Notes on a Minibinder Interface: One Aromatic Loop, One Greasy Patch, Several Polar Contacts

The residue to notice first at this site is a phenylalanine carried on a loop of the target, a large aromatic ring offered to whatever docks there. The target is a surface-adhesin protein E-like domain-containing protein from Polynucleobacter, and the binder is a three-helix minibinder of 65 residues. Every binding effect described here is a prediction made by computation, as are the structures; nothing has been measured.

Target sequence: MNKILAGLLILIYQVLGIQNAHAYLQAVPGYVGDGSLYLETYSIVRNGSSASLMYVENFNQPQAYGSKTYLSKATEVRLDCSGKRIFALAEAFYSQADLQGSLLGRFPLRDEFGSTPAPGSWNDNLLNLGCGFSL
Starting binder: MRMRAKDIEDALRAALQRLADSGLDPKDPQTKQQARFIVRMDYGDRVTAQAVNEGMEIVRREVNA

Computed backbone of the complex, before any changes:
């Protein structure tokens, strides 16, 4: 085996792995706040005209959770792709960034109302990414 | 155009009232979480998670009193 070819294959694999890792954590255009929001792209499940996904928010400052504080929150949503509505499924609160530390609580949300995002907003972009629509 | 803190509080009060009208208890932490979600989704870029959390701290004192 030519060592140059093996070395090139290792470099290509590392570049592809780096790209794939960043593809898992997609920034959502239009997000505002003191922190960050990312879509976990492998969480997207599509079924006909509906989809579900999870996104993560990290906060630079502790957020109140009763007598405790959290630094990250995972939010699960269901998307009505044909009607362009977002429904809450659950929220989970973590003591450290990136869903690390302690799980402080998980709240199933039975959102029967849904919300229609304003065009071009971060939640509109989130819906479009989850539904496979162009931004 | 960011919403002012007073307007976010009013949006949270309206969301809680809507949930209460549907039979949910506005004192329940889960109902308050759903109200925050409604405001976040309805107002998108005009609010931040931090501003909604701050607004809910004020509104919850009124509700829990």
């Amino acid at each position: 085996m030519n060592k140059i070819l093996a070395g090139l294959l290792i470099l290509i694999y590392q570049v592809l792995g780096i790209q794939n890792a960043h593809a898992y954590l997609q920034a959502v255009p239009g997000y505002v706040g003191d922190g960050s929001l990312y879509l976990e792209t492998y969480s997207i499940v599509r079924n006909g005209s509906s989809a579900s996904l999870m996104y993560v928010e990290n906060f630079n400052q502790p957020q109140a959770y009763g007598s405790k504080t959290y630094l990250s929150k995972a939010t699960e949503v269901r998307l009505d792709c044909s009607g362009k509505r977002i429904f809450a499924l659950a929220e989970a609160f973590y003591s450290q960034a990136d869903l690390q530390g302690s799980l402080l609580g998980r709240f199933p949300l039975r959102d029967e109302f849904g919300s229609t995002p304003a065009p071009g907003s971060w939640n509109d972009n989130l819906l479009n990414l989850g539904c496979g629509f162009s931004l | 155009m960011r919403m002012r803190a007073k307007d976010i509080e009013d949006a949270l009060r309206a969301a809680l009232q809507r949930l209460a009208d549907s039979g949910l208890d506005p004192k329940d932490p889960q109902t308050k979480q759903q109200a925050r979600f409604i405001v976040r989704m309805d107002y998108g870029d005009r609010v931040t998670a931090q501003a909604v959390n701050e607004g809910m701290e004020i509104v919850r004192r009124e509700v829990n009193a």

That phenylalanine is target F113. In the starting model, R18, L19 and S22 on the binder's helix 1 all lie against it. Helix 2 crosses the target's strands. Its F37 sits on T75, V77, F87 and A88, a mostly nonpolar patch, while R40 forms a salt bridge with target E57, and M41 nestles among I86, S115, W122 and N123. The loop after helix 2 and the start of helix 3 add polar contacts: D45 to the backbone of W122, Q50 to the backbone of D34, and N53 to Q63 and Y70. In each round, mutations are made to the incumbent, the best design so far. Try to guess each result before reading on.

Round 1 makes I38→P + R40→Q, both on helix 2. I38 only grazes target S115; R40 holds the salt bridge with target E57, with target K73 also nearby. The pair is predicted to be strongly deleterious, and the incumbent stays. The model gives no trustworthy placement, so there are no new contacts to read. A likely reason is that proline disrupts a helix, while glutamine cannot replace arginine's charge; the two effects cannot be separated here.

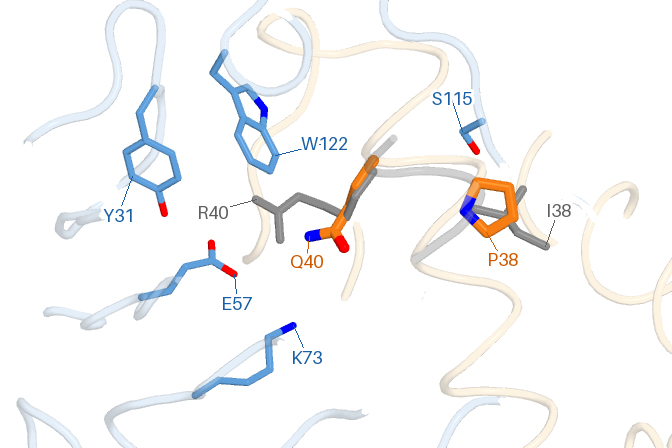
Old side chains are gray, new ones orange and target residues blue: I38→P + R40→Q laid onto the earlier design's pose, near target Y31, E57, K73, S115 and W122. The close-ups each come from a single predicted structure, whose polar contacts are dashed; the text counts only contacts that most of the models share.

Round 2 makes Q34→A + T48→M. Q34, on helix 2, lightly meets target L109, R110 and D111. T48, in the loop before helix 3, rests on V32 and G33. This variant ranks far lower in the predictions, so the incumbent is kept. Its binding position cannot be modelled reliably, and the contacts cannot say which mutation matters more. Alanine does give up most of glutamine's size and all of its side-chain polarity.

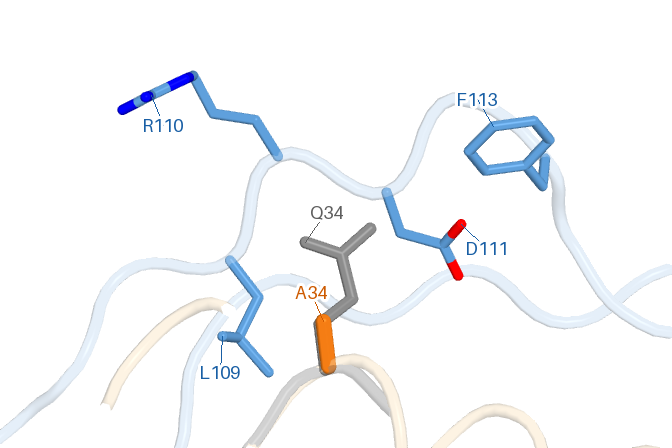
Q34→A laid onto the earlier design's pose, with target L109, R110, D111 and F113.

Round 3 makes P29→V + F37→L + D45→G. P29, at the start of helix 2, has no lasting target contact. F37 covers the T75, V77, F87 and A88 patch, and D45 packs on S121 and hydrogen-bonds to the backbone of W122. The result is a large predicted loss, and the incumbent remains. Again the model settles on no dependable pose. Leucine is nonpolar but lacks the aromatic ring, and glycine has no side chain with which to make D45's hydrogen bond; either could contribute.

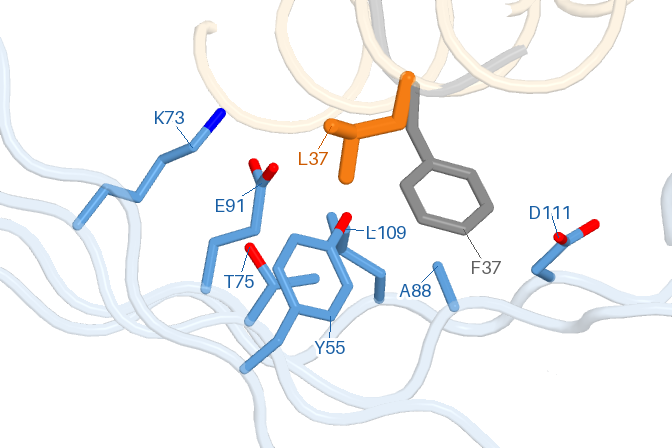
F37→L laid onto the earlier design's pose, with target Y55, K73, T75, A88, E91, L109 and D111.

Round 4 makes K32→Q + I38→L + D45→N. K32, on helix 2, touches nothing steadily, I38 grazes S115, and D45 makes the contacts just described. Together they are predicted to be advantageous, and this variant becomes the incumbent. Q32 still has no steady contact. L38 now reaches lightly toward D111, F113, G114 and S115, and N45 keeps the hydrogen bond to the backbone of W122 while touching V32 as well as S121. Asparagine probably suits the spot because it stays polar without a charge, though the credit is shared by all three mutations.

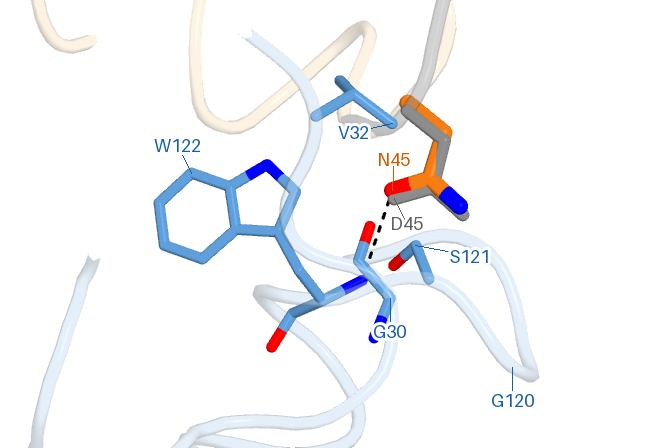
D45→N in the binder's loop, with target G30, V32, G120, S121 and W122.

Round 5 makes S22→A + Q33→S. S22 packs on F113 from helix 1, and Q33 lies on F93 and F107 from helix 2. The double mutant is predicted to bind better and takes over as the incumbent. A22 still packs on F113, whereas S33 exchanges the two aromatic contacts for a hydrogen bond to target E91. Alanine may suit the aromatic ring better by being less polar than serine, but the two mutations were not tested apart.

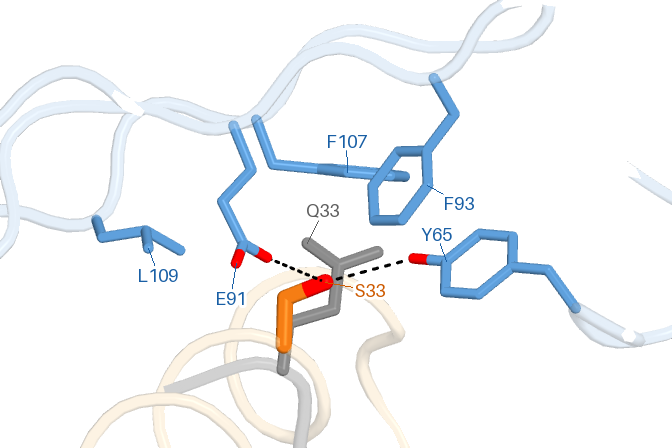
Q33→S on helix 2, with target Y65, E91, F93, F107 and L109.

Round 6 makes R18→Q + Q30→F + F37→E. R18 now only brushes F113, Q30 packs on F107 from helix 2, and F37 still covers its nonpolar patch. The prediction is a large loss, leaving the incumbent in place. The pose shifts: Q18 has no steady contact, F30 still packs on F107, and E37 pairs with K73 but lies close to E91, which has the same charge. L19 loses F113, and M41 loses S115 and N123. A charged side chain is probably a poor replacement for a ring on a nonpolar patch, even with a salt bridge in return.

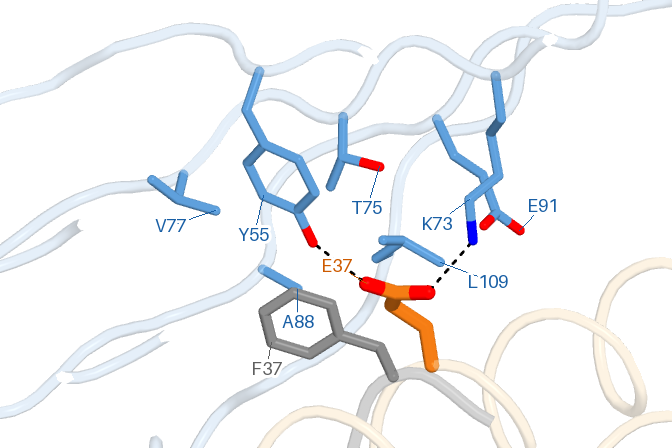
F37→E on helix 2, with target Y55, K73, T75, V77, A88, E91 and L109.

Round 7 makes R18→M + Q30→D. The old residues are the same two as before: R18 brushing F113 and Q30 packed on F107. This pair ranks lower by prediction, a plain loss rather than a large one, and the incumbent holds. The binder adopts a different pose, in which M18 skims R106 and D30 forms a salt bridge with target R78 while also packing on L89. Opposite charges explain the new pairing, but with the whole pose changed, the contacts do not isolate a cause for the loss.

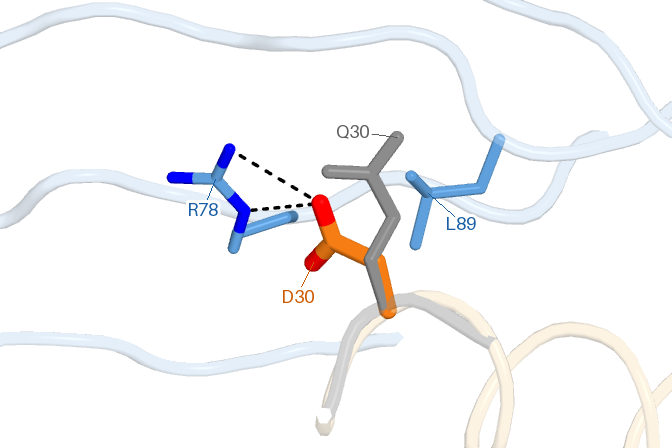
Q30→D, with the old binder laid onto the new pose, near target R78 and L89.

Round 8 makes L19→W + F37→Y + Q50→K. L19 packs on F113, F37 covers the nonpolar patch, and Q50, on helix 3, packs on D34 and hydrogen-bonds to its backbone. The trio is predicted to be severely damaging, and the incumbent is retained. W19 touches both D111 and F113, but Y37 keeps only A88, and K50 loses D34 and just grazes Q63. Tyrosine's added hydroxyl may be unwelcome among nonpolar neighbors, though the loss of Q50's contacts could matter as much.

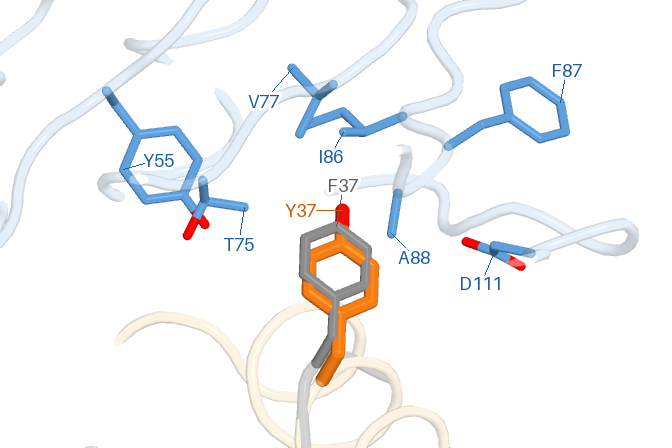
F37→Y on helix 2, with target Y55, T75, V77, I86, F87, A88 and D111.

Round 9 makes Q34→M + E57→L. Q34 packs on L109 and D111. The binder's own E57, on helix 3 and not to be confused with target E57, grazes A64. The variant is predicted to bind far worse, so the incumbent does not change. No reliable placement emerges, and nothing in the contacts shows which mutation is responsible. Both replace a polar side chain with a nonpolar one.

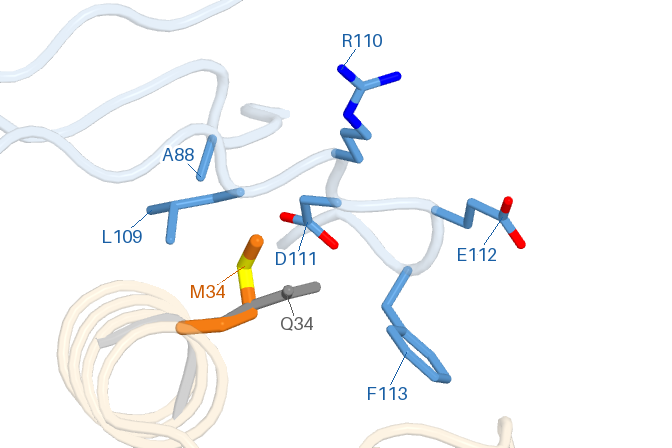
Q34→M laid onto the earlier design's pose, with target A88, L109, R110, D111, E112 and F113.

Round 10 makes A15→M + Q34→L. A15, on helix 1, has no steady target contact, and Q34 still packs on L109 and D111. The pair is predicted to be beneficial and becomes the incumbent. M15 also stays clear of the target, and L34 keeps D111 but not L109. Nearby, L38 now packs on G114, and the backbone of D42 gains a hydrogen bond to S115. Those added contacts may account for the improvement; the direct contacts at position 34 do not.

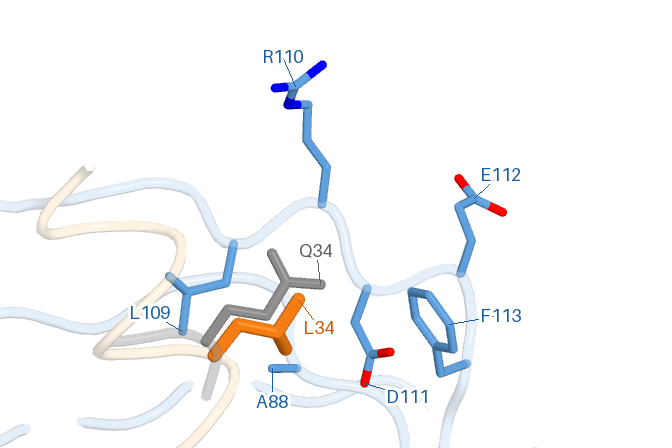
Q34→L on helix 2, with target A88, L109, R110, D111, E112 and F113.

Round 11 makes R2→K + R36→E + M41→R. R2, near the binder's start, grazes V32, and R36 has no steady contact. M41 packs on I86, S115, W122 and N123, and its backbone hydrogen-bonds to N123. Despite what follows, this is a large predicted loss, and the incumbent survives. R41 gains a salt bridge with D111 and hydrogen bonds to S115 and the backbone of I86, but it gives up W122 and N123. Contacts made by L38, D42 and N53 also weaken. Perhaps a charged side chain fits this partly nonpolar pocket less well than methionine.

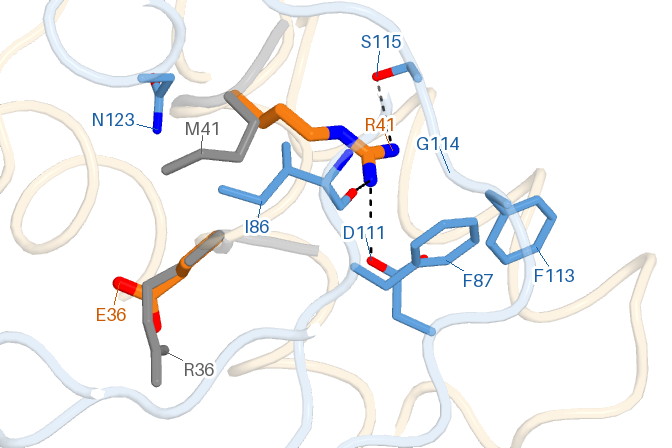
M41→R + R36→E on helix 2, with target I86, F87, D111, F113, G114, S115 and N123.

Round 12 makes N45→P + N53→P. N45 packs on S121 and hydrogen-bonds to the backbone of W122; N53, on helix 3, hydrogen-bonds to Q63 and Y70. The predictions place this variant far lower, and the incumbent stands. P45 keeps only S121, P53 has no steady contact, and T48 loses V32, although L34 gains F113. Proline cannot supply either asparagine's side-chain hydrogen bonds, and it is also a poor fit inside a helix.

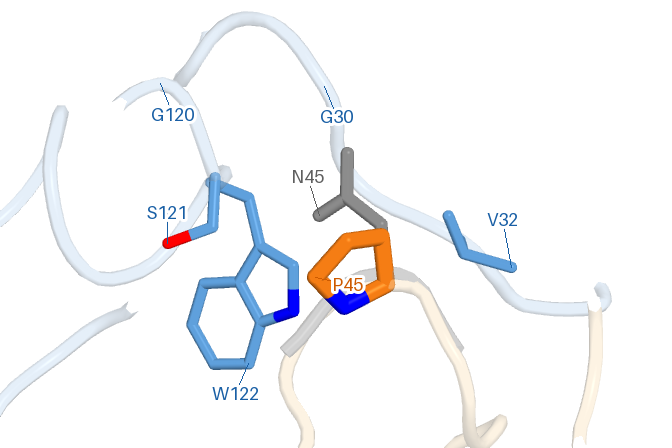
N45→P in the binder's loop, with target G30, V32, G120, S121 and W122.

Round 13 makes P29→V + L34→K. P29 has no steady target contact, and L34 packs on D111. The outcome is a large predicted loss, with no change of incumbent. V29 remains without contact, while K34 still packs on D111 and adds hydrogen bonds to the backbone of L109 and R110. On contacts alone this looks like an improvement, so they do not explain the result.

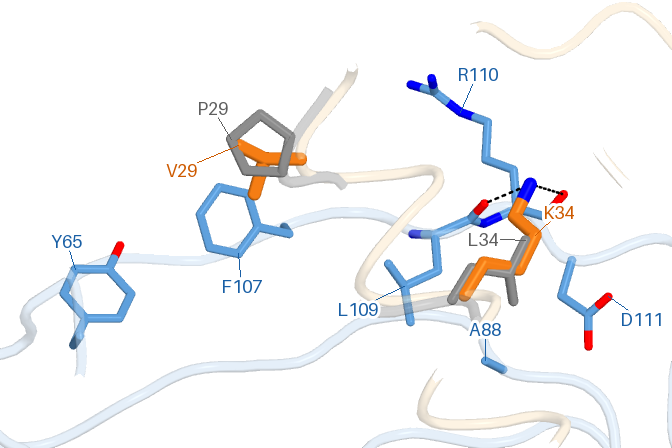
L34→K + P29→V on helix 2, with target Y65, A88, F107, L109, R110 and D111.

Round 14 makes Q30→N + F37→T. Q30 packs on F107, and F37 now covers T75, V77, I86, F87 and A88. The pair is predicted to be highly deleterious, and the incumbent is unchanged. The pose shifts, N30 loses its contact, and T37 packs on L109 and hydrogen-bonds to E91. A22 and L38 both come away from F113, and L38 from G114 too. Threonine is probably too small and too polar to replace the phenylalanine.

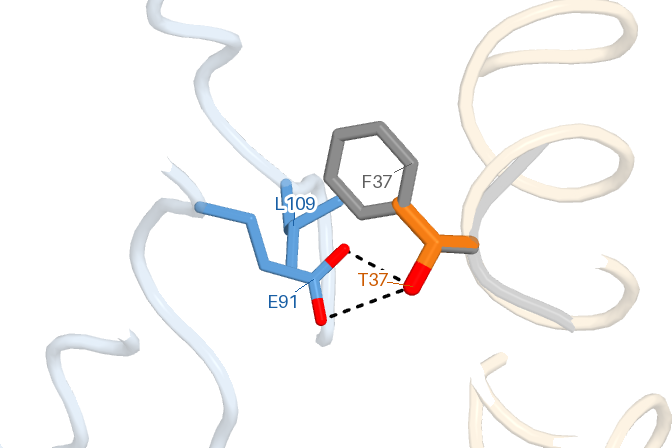
F37→T, with the old binder laid onto the new pose, near target E91 and L109.

Round 15 makes L19→Y + E57→L. L19 packs on F113, and the binder's E57 grazes A64. The variant is predicted to bind worse, by a plain margin, so the incumbent stays. Y19 keeps F113 and adds a hydrogen bond to D111, L57 still only grazes A64, and L34 picks up L109 and R110. Nothing is visibly lost, so the contacts leave this result unexplained.

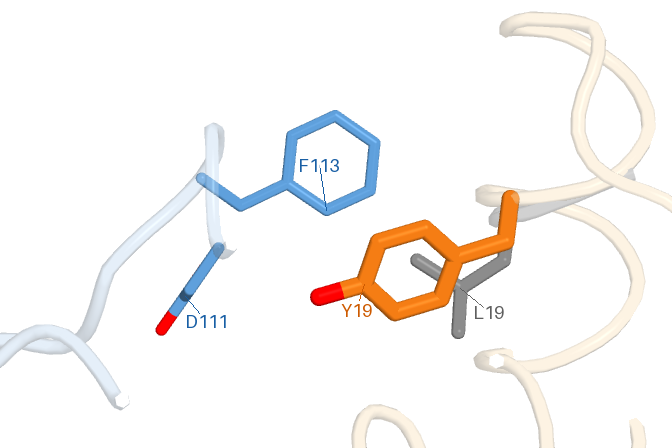
L19→Y on helix 1, with target D111 and F113.

Round 16 makes A22→L + R40→A. A22 packs on F113, and R40 holds the salt bridge with target E57. A large predicted loss follows, and the incumbent is kept. The model offers no pose worth trusting. Alanine at 40 removes the positive charge that answers target E57, and leucine at 22 is bulkier beside the ring; either or both may contribute.

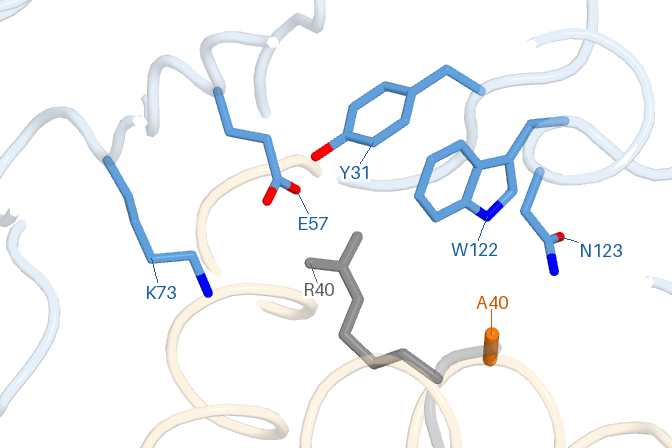
R40→A laid onto the earlier design's pose, with target Y31, E57, K73, W122 and N123.

Round 17 makes L24→M + D42→Y. L24, in the loop after helix 1, grazes R110. D42 hydrogen-bonds to S115 through both its side chain and its backbone. The mutations are predicted to be disadvantageous, a plain loss, and the incumbent remains. M24 grazes F113 instead, Y42 has no steady contact, and L38 loses G114. The likely reason is the loss of the polar contacts to S115.

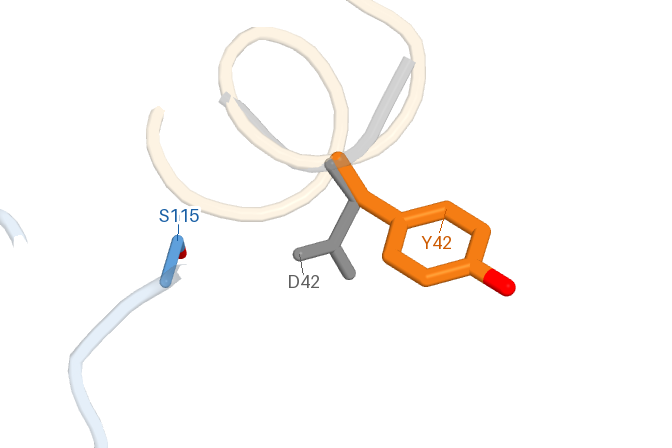
D42→Y on helix 2, with target S115.

The best design is therefore the incumbent from round 10, carrying A15→M, S22→A, K32→Q, Q33→S, Q34→L, I38→L and D45→N. It is predicted to bind far better than the starting design.

Final binder: MRMRAKDIEDALRAMLQRLADAGLDPKDPQTQSLARFLVRMDYGNRVTAQAVNEGMEIVRREVNA

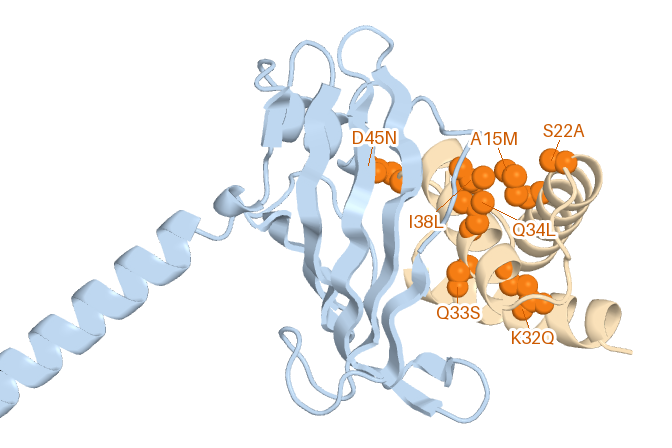
The whole final complex, with the target in pale blue, the binder in pale orange and the side chains that differ from the start as orange spheres.

What does this target want from a binder? The predictions favor a phenylalanine at 37, over the nonpolar patch of T75, V77, I86, F87 and A88. Leucine, glutamate, tyrosine and threonine all appear in variants with large predicted losses, though always beside other mutations. They also favor arginine at 40, facing target E57: both variants without it fall far behind, again in company. At 41, methionine is preferred to the one alternative tried, arginine.

Around F113, the predictions favor leucine at 19 and a small alanine at 22, with leucine at 38 alongside. At 45, asparagine does well, while glycine and proline appear only in losing combinations. D42, Q50 and N53 are best kept as polar partners for S115, D34, and Q63 with Y70. Position 34 is harder to read: leucine belongs to a winning pair, but alanine, methionine and lysine belong to losing ones, and contacts do not explain the difference.

What to avoid, on this evidence, is proline within the helices, charge or added polarity over the nonpolar patch, and the loss of side chains that hydrogen-bond to the target's loops. A new salt bridge or hydrogen bond is not enough by itself: several variants gain one and are still predicted to bind worse. Because every round combines mutations, these are preferences to test one at a time, not settled rules.